# A minibinder for a Mug family DNA glycosylase

Our target is a mismatch-specific thymine-DNA glycosylase (Mug) family protein from the Terrabacteria group.

Target sequence: MNTLKEIPDHITEYLDVLFVGFNPSIRSSETGHHYANPTNRFWTILHKAGITDRKYHPSEDSKLLDLGYGFTNIVPRPTKNAQEITKDEYRIGKEQLKLKISFSKPKIVCFVGKGVYQQFSGIKNIPWGKQQKSIVPGTLDFVAPSTSGLVRMKIDEITEIYSELPKLISTL

Starting binder: RRRRRRRRRLRARILSALARALAEDSTEALESALAVFEKLRRGASTPEDREELAEFRNAILAVMWALGRRELERERR

Folding the sequences together gives this model.
């Protein structure tokens, strides 16, 4: 039978960063872990950016809570690609994400991809990095490149943007 | 003593709001629970307070998830 099941959020109060994606990949559904596709550069980038002191394996995703980092998605349903996500799923997921952020009060919400933030905010022209205004008051919205969806962007360019997160955390 | 009584009242309010949220499919009730949780968080000063907050956090997340699932199922019809 199908094995596409939702994966758990990793959220506690006052995280330094809450990472937000579109929805789980097929591989993440199969393993139960965030960013589990072997070709996804997320875990490598966290290490290269100085966010983690080594490359974590996806199976260790819940351990990042101890470092102040959490995980969620706008939409909980796993799909092969984000285009399968429906308008109603985005609408409901957006409202739930606002509640999760208001409740847990992370310092920074890091949207993994401009498309994710576009769905959450409705904003069309989105710069990388810290946003001028945040959707949920009391937290900082940060937009970082997708680690799997930006074919042209080189890992070093992506890493440079993610490396702003430790610097921003230190000012808070 | 006054602090303990206040926290007991806040606990009762959050539990009541969560129960109402589930019974009525009410995001308004869930938002009431979140407002009360904020008051509990602001007043937290002991390890026992922090443990209490973790328990309510888990309960709130569970209710959020349940309400979202119900709404999606209604819209798929």
């Amino acid at each position: 039978m199908n094995t596409l099941k939702e994966i758990p959020d990793h959220i506690t109060e006052y995280l330094d960063v809450l990472f937000v994606g579109f929805n789980p990949s097929i591989r993440s559904s199969e393993t139960g872990h965030h960013y589990a596709n072997p070709t996804n550069r997320f875990w490598t980038i966290l290490h290269k950016a100085g966010i983690t002191d080594r490359k974590y394996h996806p199976s260790e995703d819940s351990k990042l809570l101890d470092l102040g980092y959490g995980f969620t998605n706008i939409v909980p349903r796993p799909t092969k690609n984000a285009q399968e996500i429906t308008k109603d799923e985005y609408r409901i997921g957006k409202e739930q994400l606002k509640l999760k952020i208001s409740f847990s009060k992370p310092k920074i919400v890091c949207f993994v991809g401009k498309g994710v933030y576009q769905q959450f905010s409705g904003i069309k022209n989105i710069p990388w990095g810290k946003q001028q205004k945040s959707i949920v008051p009391g937290t900082l919205d940060f937009v970082a490149p997708s680690t799997s969806g930006l074919v042209r962007m080189k890992i070093d360019e992506i890493t440079e943007i993610y490396s702003e997160l430790p610097k921003l955390i230190s000012t808070l | 003593r006054r602090r303990r009584r206040r926290r007991r009242r806040l606990r009762a309010r959050i539990l009541s709001a969560l129960a109402r949220a589930l019974a009525e499919d009410s995001t308004e009730a869930l938002e009431s629970a979140l407002a009360v949780f904020e008051k509990l968080r602001r007043g937290a000063s002991t390890p026992e307070d922090r443990e209490e907050l973790a328990e309510f956090r888990n309960a709130i997340l569970a209710v959020m998830w349940a309400l979202g699932r119900r709404e999606l199922e209604r819209e798929r019809r």

Every structure and binding effect we discuss comes from prediction, and none has been measured.

## Along binder helices 2 and 3

We begin with G68Y, in binder helix 3. This mutant's predicted interaction is far stronger than that of the starting design, which has no reliable placement on the target. Where glycine offered no side chain, the tyrosine lies against target P76, I92, G93 and Q96. A glycine in a target helix leaves room for a flat ring, so Y68 plausibly gives the binder an anchor. This becomes our baseline.

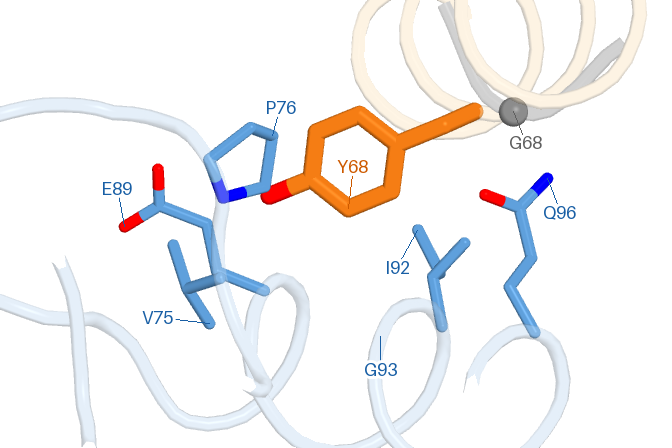
G68Y beside target P76, I92, G93 and Q96, with the old side chain in gray, the new one in orange and target residues in blue. Each close-up shows one of several predicted models, with close polar atoms joined by dashes; the description keeps to bonds found in a majority of the models.

Next, E31Q/R57A appears in the predictions to compromise binding severely. Binder E31, in helix 2, only grazed target L99. Binder R57, in helix 3, lay against target T12 and F103 and formed a salt bridge with E13. Alanine can supply neither that reach nor that charge, and the mutant has no dependable pose. I suspect the lost arginine, though the changes come together. We keep the baseline.

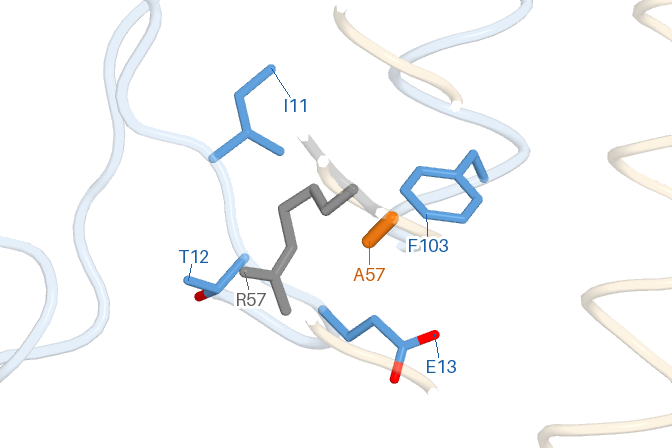
R57A near target I11, T12, E13 and F103.

Set M64I/W65D against the baseline, and the computed result is better. In helix 3, M64 touched target L99 and K100, whereas I64 touches Q96 and K100. Binder W65 rested on target E6 and P76; D65 instead pairs with K100, despite the like charge of target D9 nearby. Binder L61 also gains target F103, and binder R69 bridges to target E6. Better packing and charge pairing may both contribute, and we carry both changes forward.

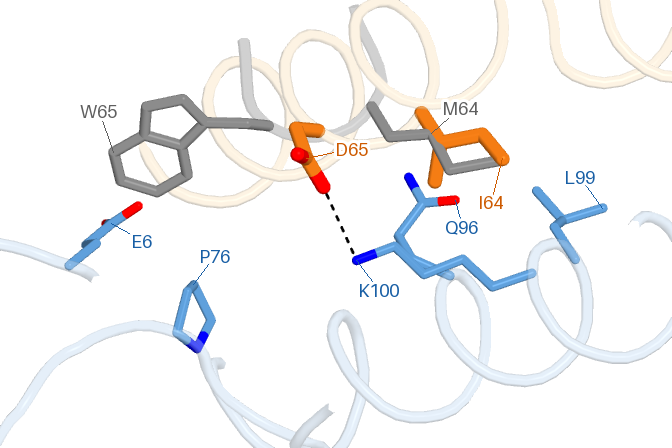
M64I/W65D with target E6, P76, Q96, L99 and K100.

As for T27V, it is predicted to bind much more loosely. In helix 2, the threonine sat against target L99, but the valine meets target F103, and the binder's pose shifts. The side chains are similar in shape, so the missing hydroxyl may matter, although the contacts do not show how. Threonine stays.

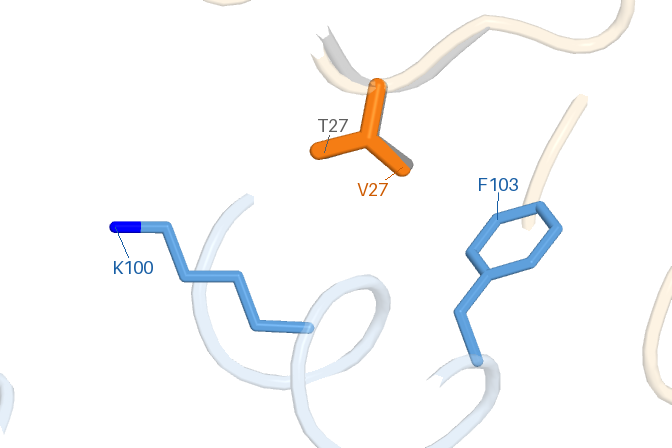
T27V near target K100 and F103, with the old binder laid onto the new pose.

## The edges of the interface

The E71M/E75A mutant gains predicted strength over the baseline. Both positions lie in helix 3. Methionine keeps the contact E71 made with target I92 and offers it a greasier partner. Binder E75 had a salt bridge to target R91 but also sat close to the negative D88; alanine simply nestles against D88. Shedding acidic groups here may be worth more than the lost bridge. The pair joins the baseline.

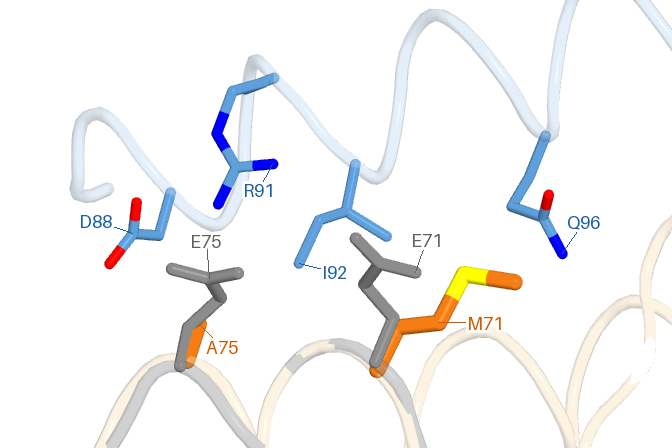
E71M/E75A with target D88, R91, I92 and Q96.

In the modelling, R41L/R57W appears to compromise binding heavily. Binder R41, in helix 2, touched target E13 and hydrogen-bonded to Y14, though near the positive K105. Leucine retains only the E13 contact. At binder 57, tryptophan spreads onto target I11 and S104 but gives up the E13 salt bridge, and binder F37 loses touch with E13 too. Extra surface apparently cannot make up for removing both arginines from this acidic loop, so we drop the pair.

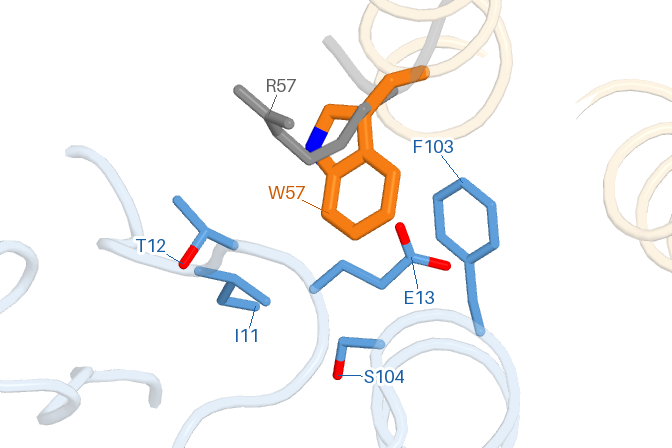
R57W against target I11, T12, E13, F103 and S104.

Compared with the baseline, L67V is predicted to be worse. This helix 3 leucine only brushed target Q96, and valine makes no lasting contact. Some packing is gained elsewhere, but binder I64 loses a backbone hydrogen bond with target Q96, and binder F37 and R57 lose target E13 and T12, respectively. Valine is less suited to helices, so the effect could be indirect. We retain leucine.

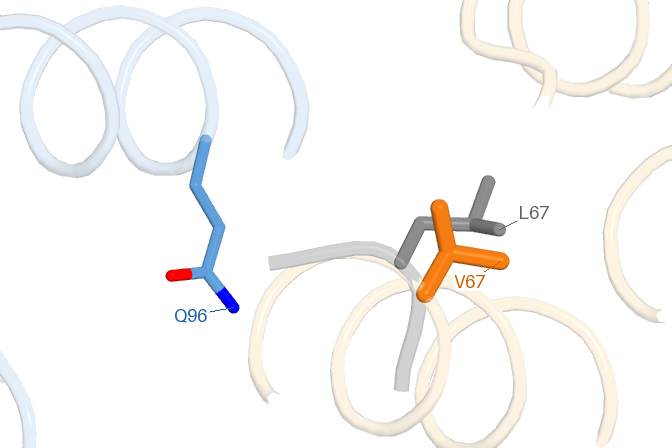
L67V beside target Q96.

With F37L/L72M, the binder is expected to hold the target about as well as the baseline does. In helix 2, F37 touched target E13 and F103, while leucine reaches only F103. In helix 3, methionine keeps the contacts L72 made with target E89 and I92 but loses D88. Both swaps remain hydrophobic, which may explain the tolerance. Neither is adopted.

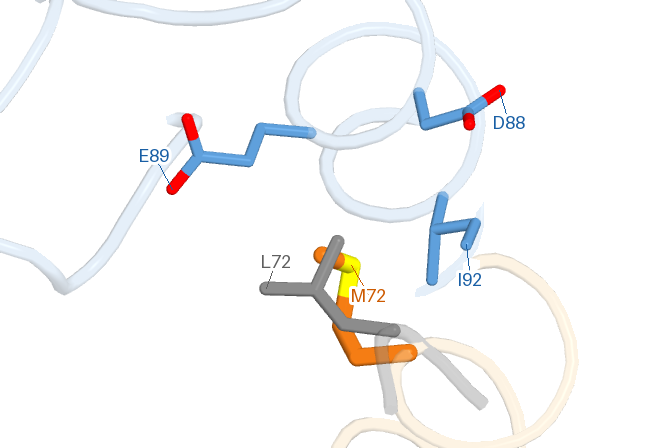
L72M with target D88, E89 and I92.

The L72N mutant keeps roughly the baseline's predicted strength. Of the leucine's target partners, D88, E89 and I92, asparagine retains only I92. Meanwhile, binder R76 gains a salt bridge to target E89, and binder D65 a hydrogen bond to target Q96, as binder I64 loses its hold on Q96. Position 72 evidently need not be hydrophobic, but without a gain we leave it alone.

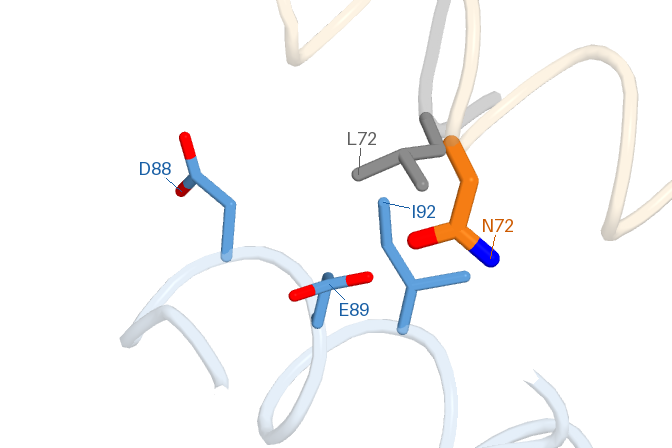
L72N with target D88, E89 and I92.

## Around target E13 and F103

By prediction, F37K/I60V appears to compromise binding. The lysine makes a salt bridge with target E13 and still touches F103, and the smaller valine in helix 3 also stays on F103. However, binder R57 loses its own bridge to E13, and binder R41 stops packing there. The new charge may merely displace an existing partner. The baseline stands.

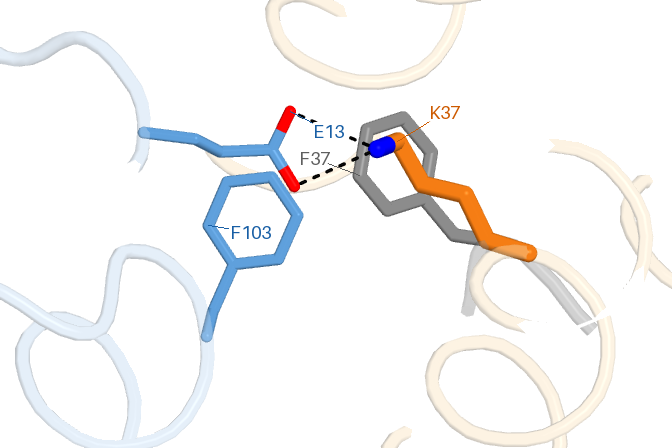
F37K with target E13 and F103.

Weighed against the baseline, L34V/R41Q is computed to be about equivalent. In helix 2, valine touches target F103 just as leucine did. Glutamine only skims target E13 and Y14, giving up the arginine's hydrogen bond, but it also removes a positive charge beside target K105, which now pairs with binder E38. These effects may cancel, and we keep neither change.

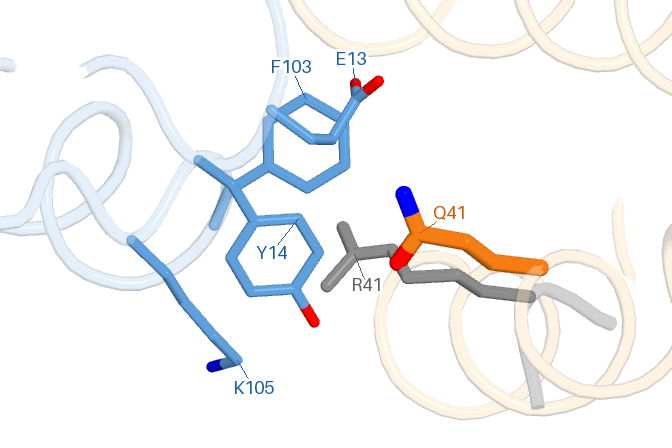
R41Q near target E13, Y14, F103 and K105.

Turning to F37Y/I60L, we find a looser predicted hold on the target. Tyrosine keeps the phenylalanine's contacts with target E13 and F103 and adds a hydrogen bond to E13. Leucine stays against F103, as isoleucine did. These contacts do not explain the decline, and an added hydrogen bond clearly guarantees nothing. We set this mutant aside.

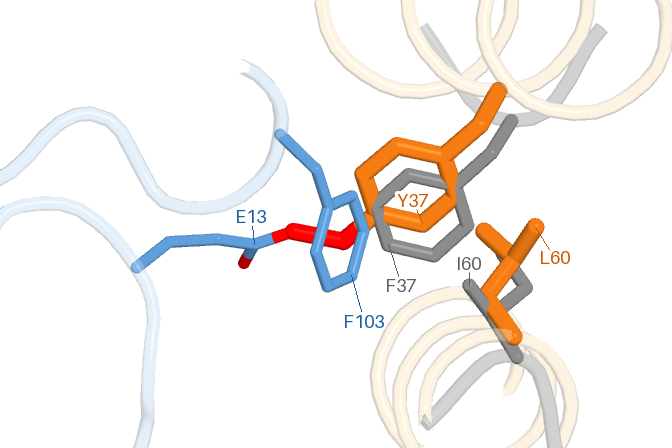
F37Y/I60L with target E13 and F103.

The R57Y/R76I mutant loses predicted strength against the baseline. Tyrosine adds contacts with target I11 and S104, including a hydrogen bond to S104, but cannot form the salt bridge to E13. Binder F37 and R41 also lose their packing on E13. In helix 3, R76 only grazed target E89, and isoleucine has no stable partner. Every replacement of R57 so far accompanies a predicted loss, which suggests its charge matters, though none is tested alone. Both arginines stay.

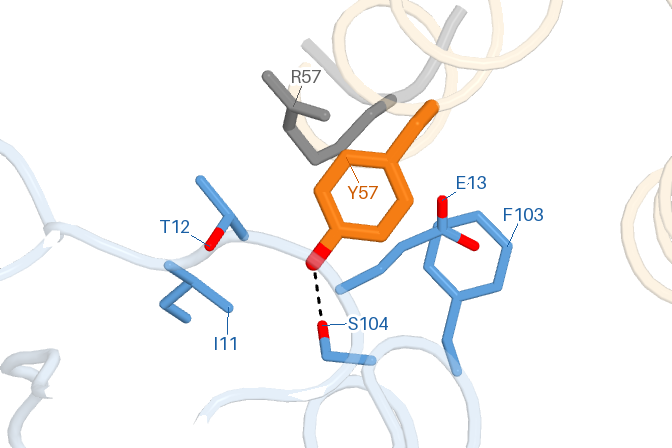
R57Y against target I11, T12, E13, F103 and S104.

In the calculations, I60L/A75N appears to be neutral. Leucine again touches target F103, and binder L61 picks up target K100. Where alanine packed against target D88, asparagine lightly brushes D88, R91 and I92. Since I60L is tolerated here, F37Y becomes the likelier culprit in the earlier pair. Our baseline is unchanged.

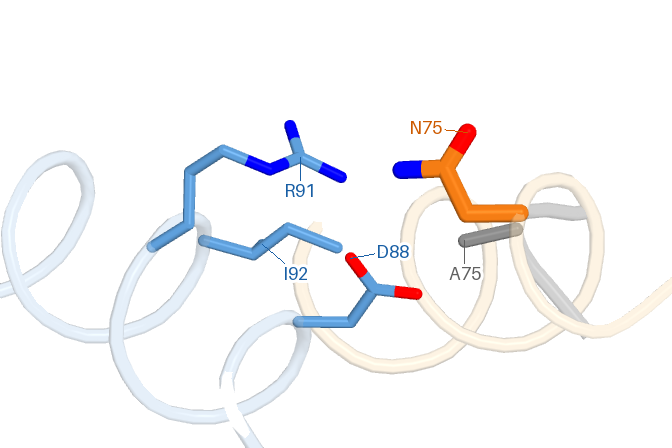
A75N near target D88, R91 and I92.

Measured against the baseline only in prediction, L34I comes out about equal. Isoleucine preserves the contact with target F103, and binder R57 gains a hydrogen bond to the backbone of target I11. Together with the valine mutant, this suggests that position 34 accepts several aliphatic shapes. We stay with leucine.

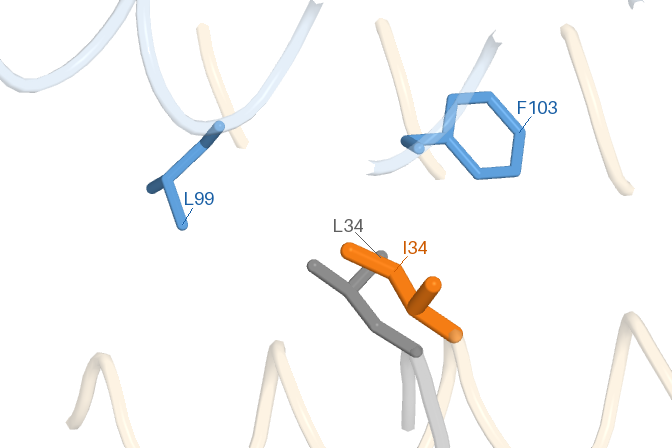
L34I with target L99 and F103.

## The flanks of the target helix

As for R41E/L72F, it is expected to bind more loosely. Glutamate gains a salt bridge with target K105 but brings a negative charge near target E13 and gives up Y14. Phenylalanine reaches target P76 and G93, which binder Y68 already touches, and binder I64 loses its backbone hydrogen bond with target Q96. Repulsion, crowding or both could be responsible. Neither change goes forward.

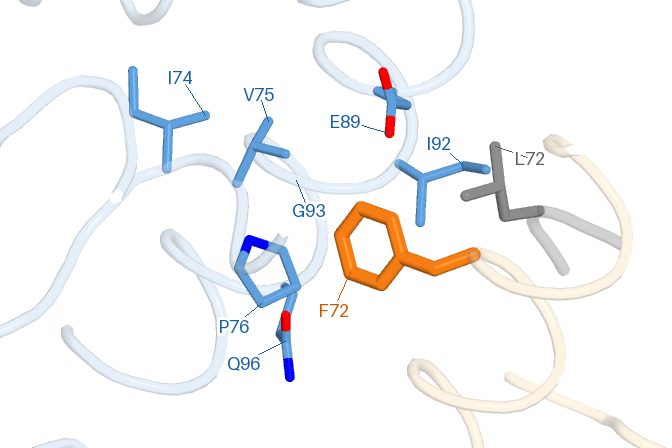
L72F with target P76, E89, I92, G93 and Q96.

The E31Q/E38I mutant gains predicted strength over the baseline. Q31 skims target L99, much as glutamate did. Also in helix 2, E38 hardly reached target K105, whereas isoleucine packs against both K105 and F103. Binder L34 and L61 gain target L99 and K100, respectively, and binder R41 moves its hydrogen bond from target Y14 to the backbone of E13.

Fuller hydrophobic cover for F103 is the likeliest explanation, though I38 is not tested alone. Seeing E31Q tolerated also points to R57A as the cause of the earlier collapse. Both changes enter the baseline.

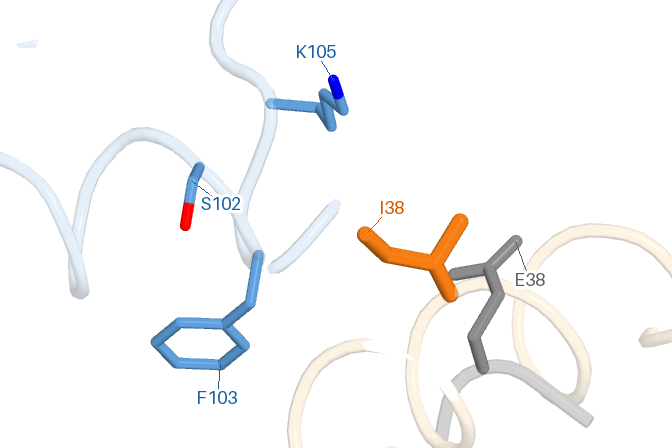
E38I with target S102, F103 and K105.

On this baseline, T27V appears in the predictions to compromise binding sharply. Here the threonine has no persistent target contact, and valine just grazes target L99. Binder R41 loses its hydrogen bond to the backbone of target E13, and binder I64 loses target L99. Local contacts hardly explain so large an effect; T27 may help shape the start of helix 2. We keep it.

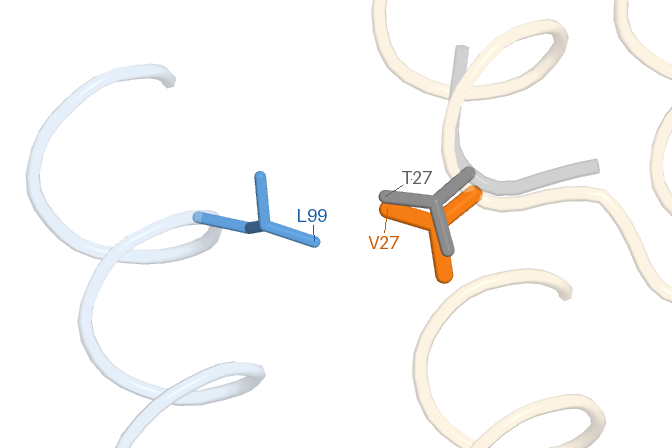
T27V near target L99.

## What this target wants

The best design carries E31Q/E38I/M64I/W65D/G68Y/E71M/E75A. It has a confidently modelled interface and is predicted to bind far better than the start.

Final binder: RRRRRRRRRLRARILSALARALAEDSTEALQSALAVFIKLRRGASTPEDREELAEFRNAILAVIDALYRRMLERARR

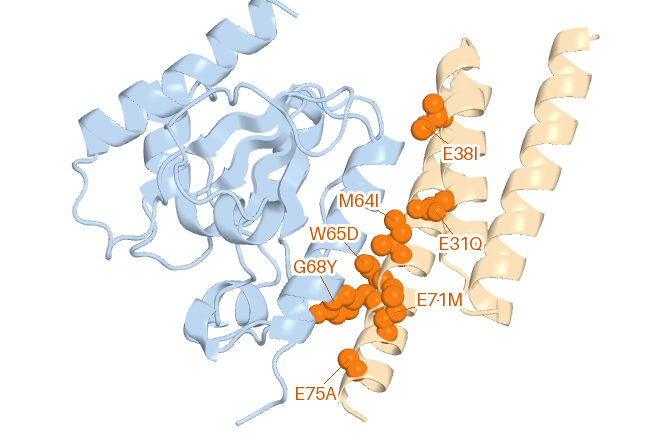
The whole final complex, with the target in pale blue, the binder in pale orange and side chains that differ from the start as orange spheres.

The predictions favor an aromatic anchor at binder 68, where tyrosine lies across target P76, I92, G93 and Q96. It is the only adopted change whose benefit we see in isolation. They also favor hydrophobic side chains around target F103, supplied by binder L34, F37, I38, I60, L61 and I64, with some freedom of shape at 34 and probably 60.

For charge, they favor arginine at binder 57 facing target E13, and aspartate at binder 65 facing target K100. Near target D88 and I92, uncharged residues are preferred at binder 71 and 75, while binder 72 accepts leucine, methionine or asparagine. Binder 41 can be arginine or, apparently, glutamine.

Finally, the predictions argue against trading R57 for a small or aromatic residue, putting lysine or tyrosine at binder 37, and placing an acid at binder 41, although all these lessons come from paired changes. The single changes warn against valine at binder 67 and especially at 27, positions that hardly touch the target yet still matter to predicted binding.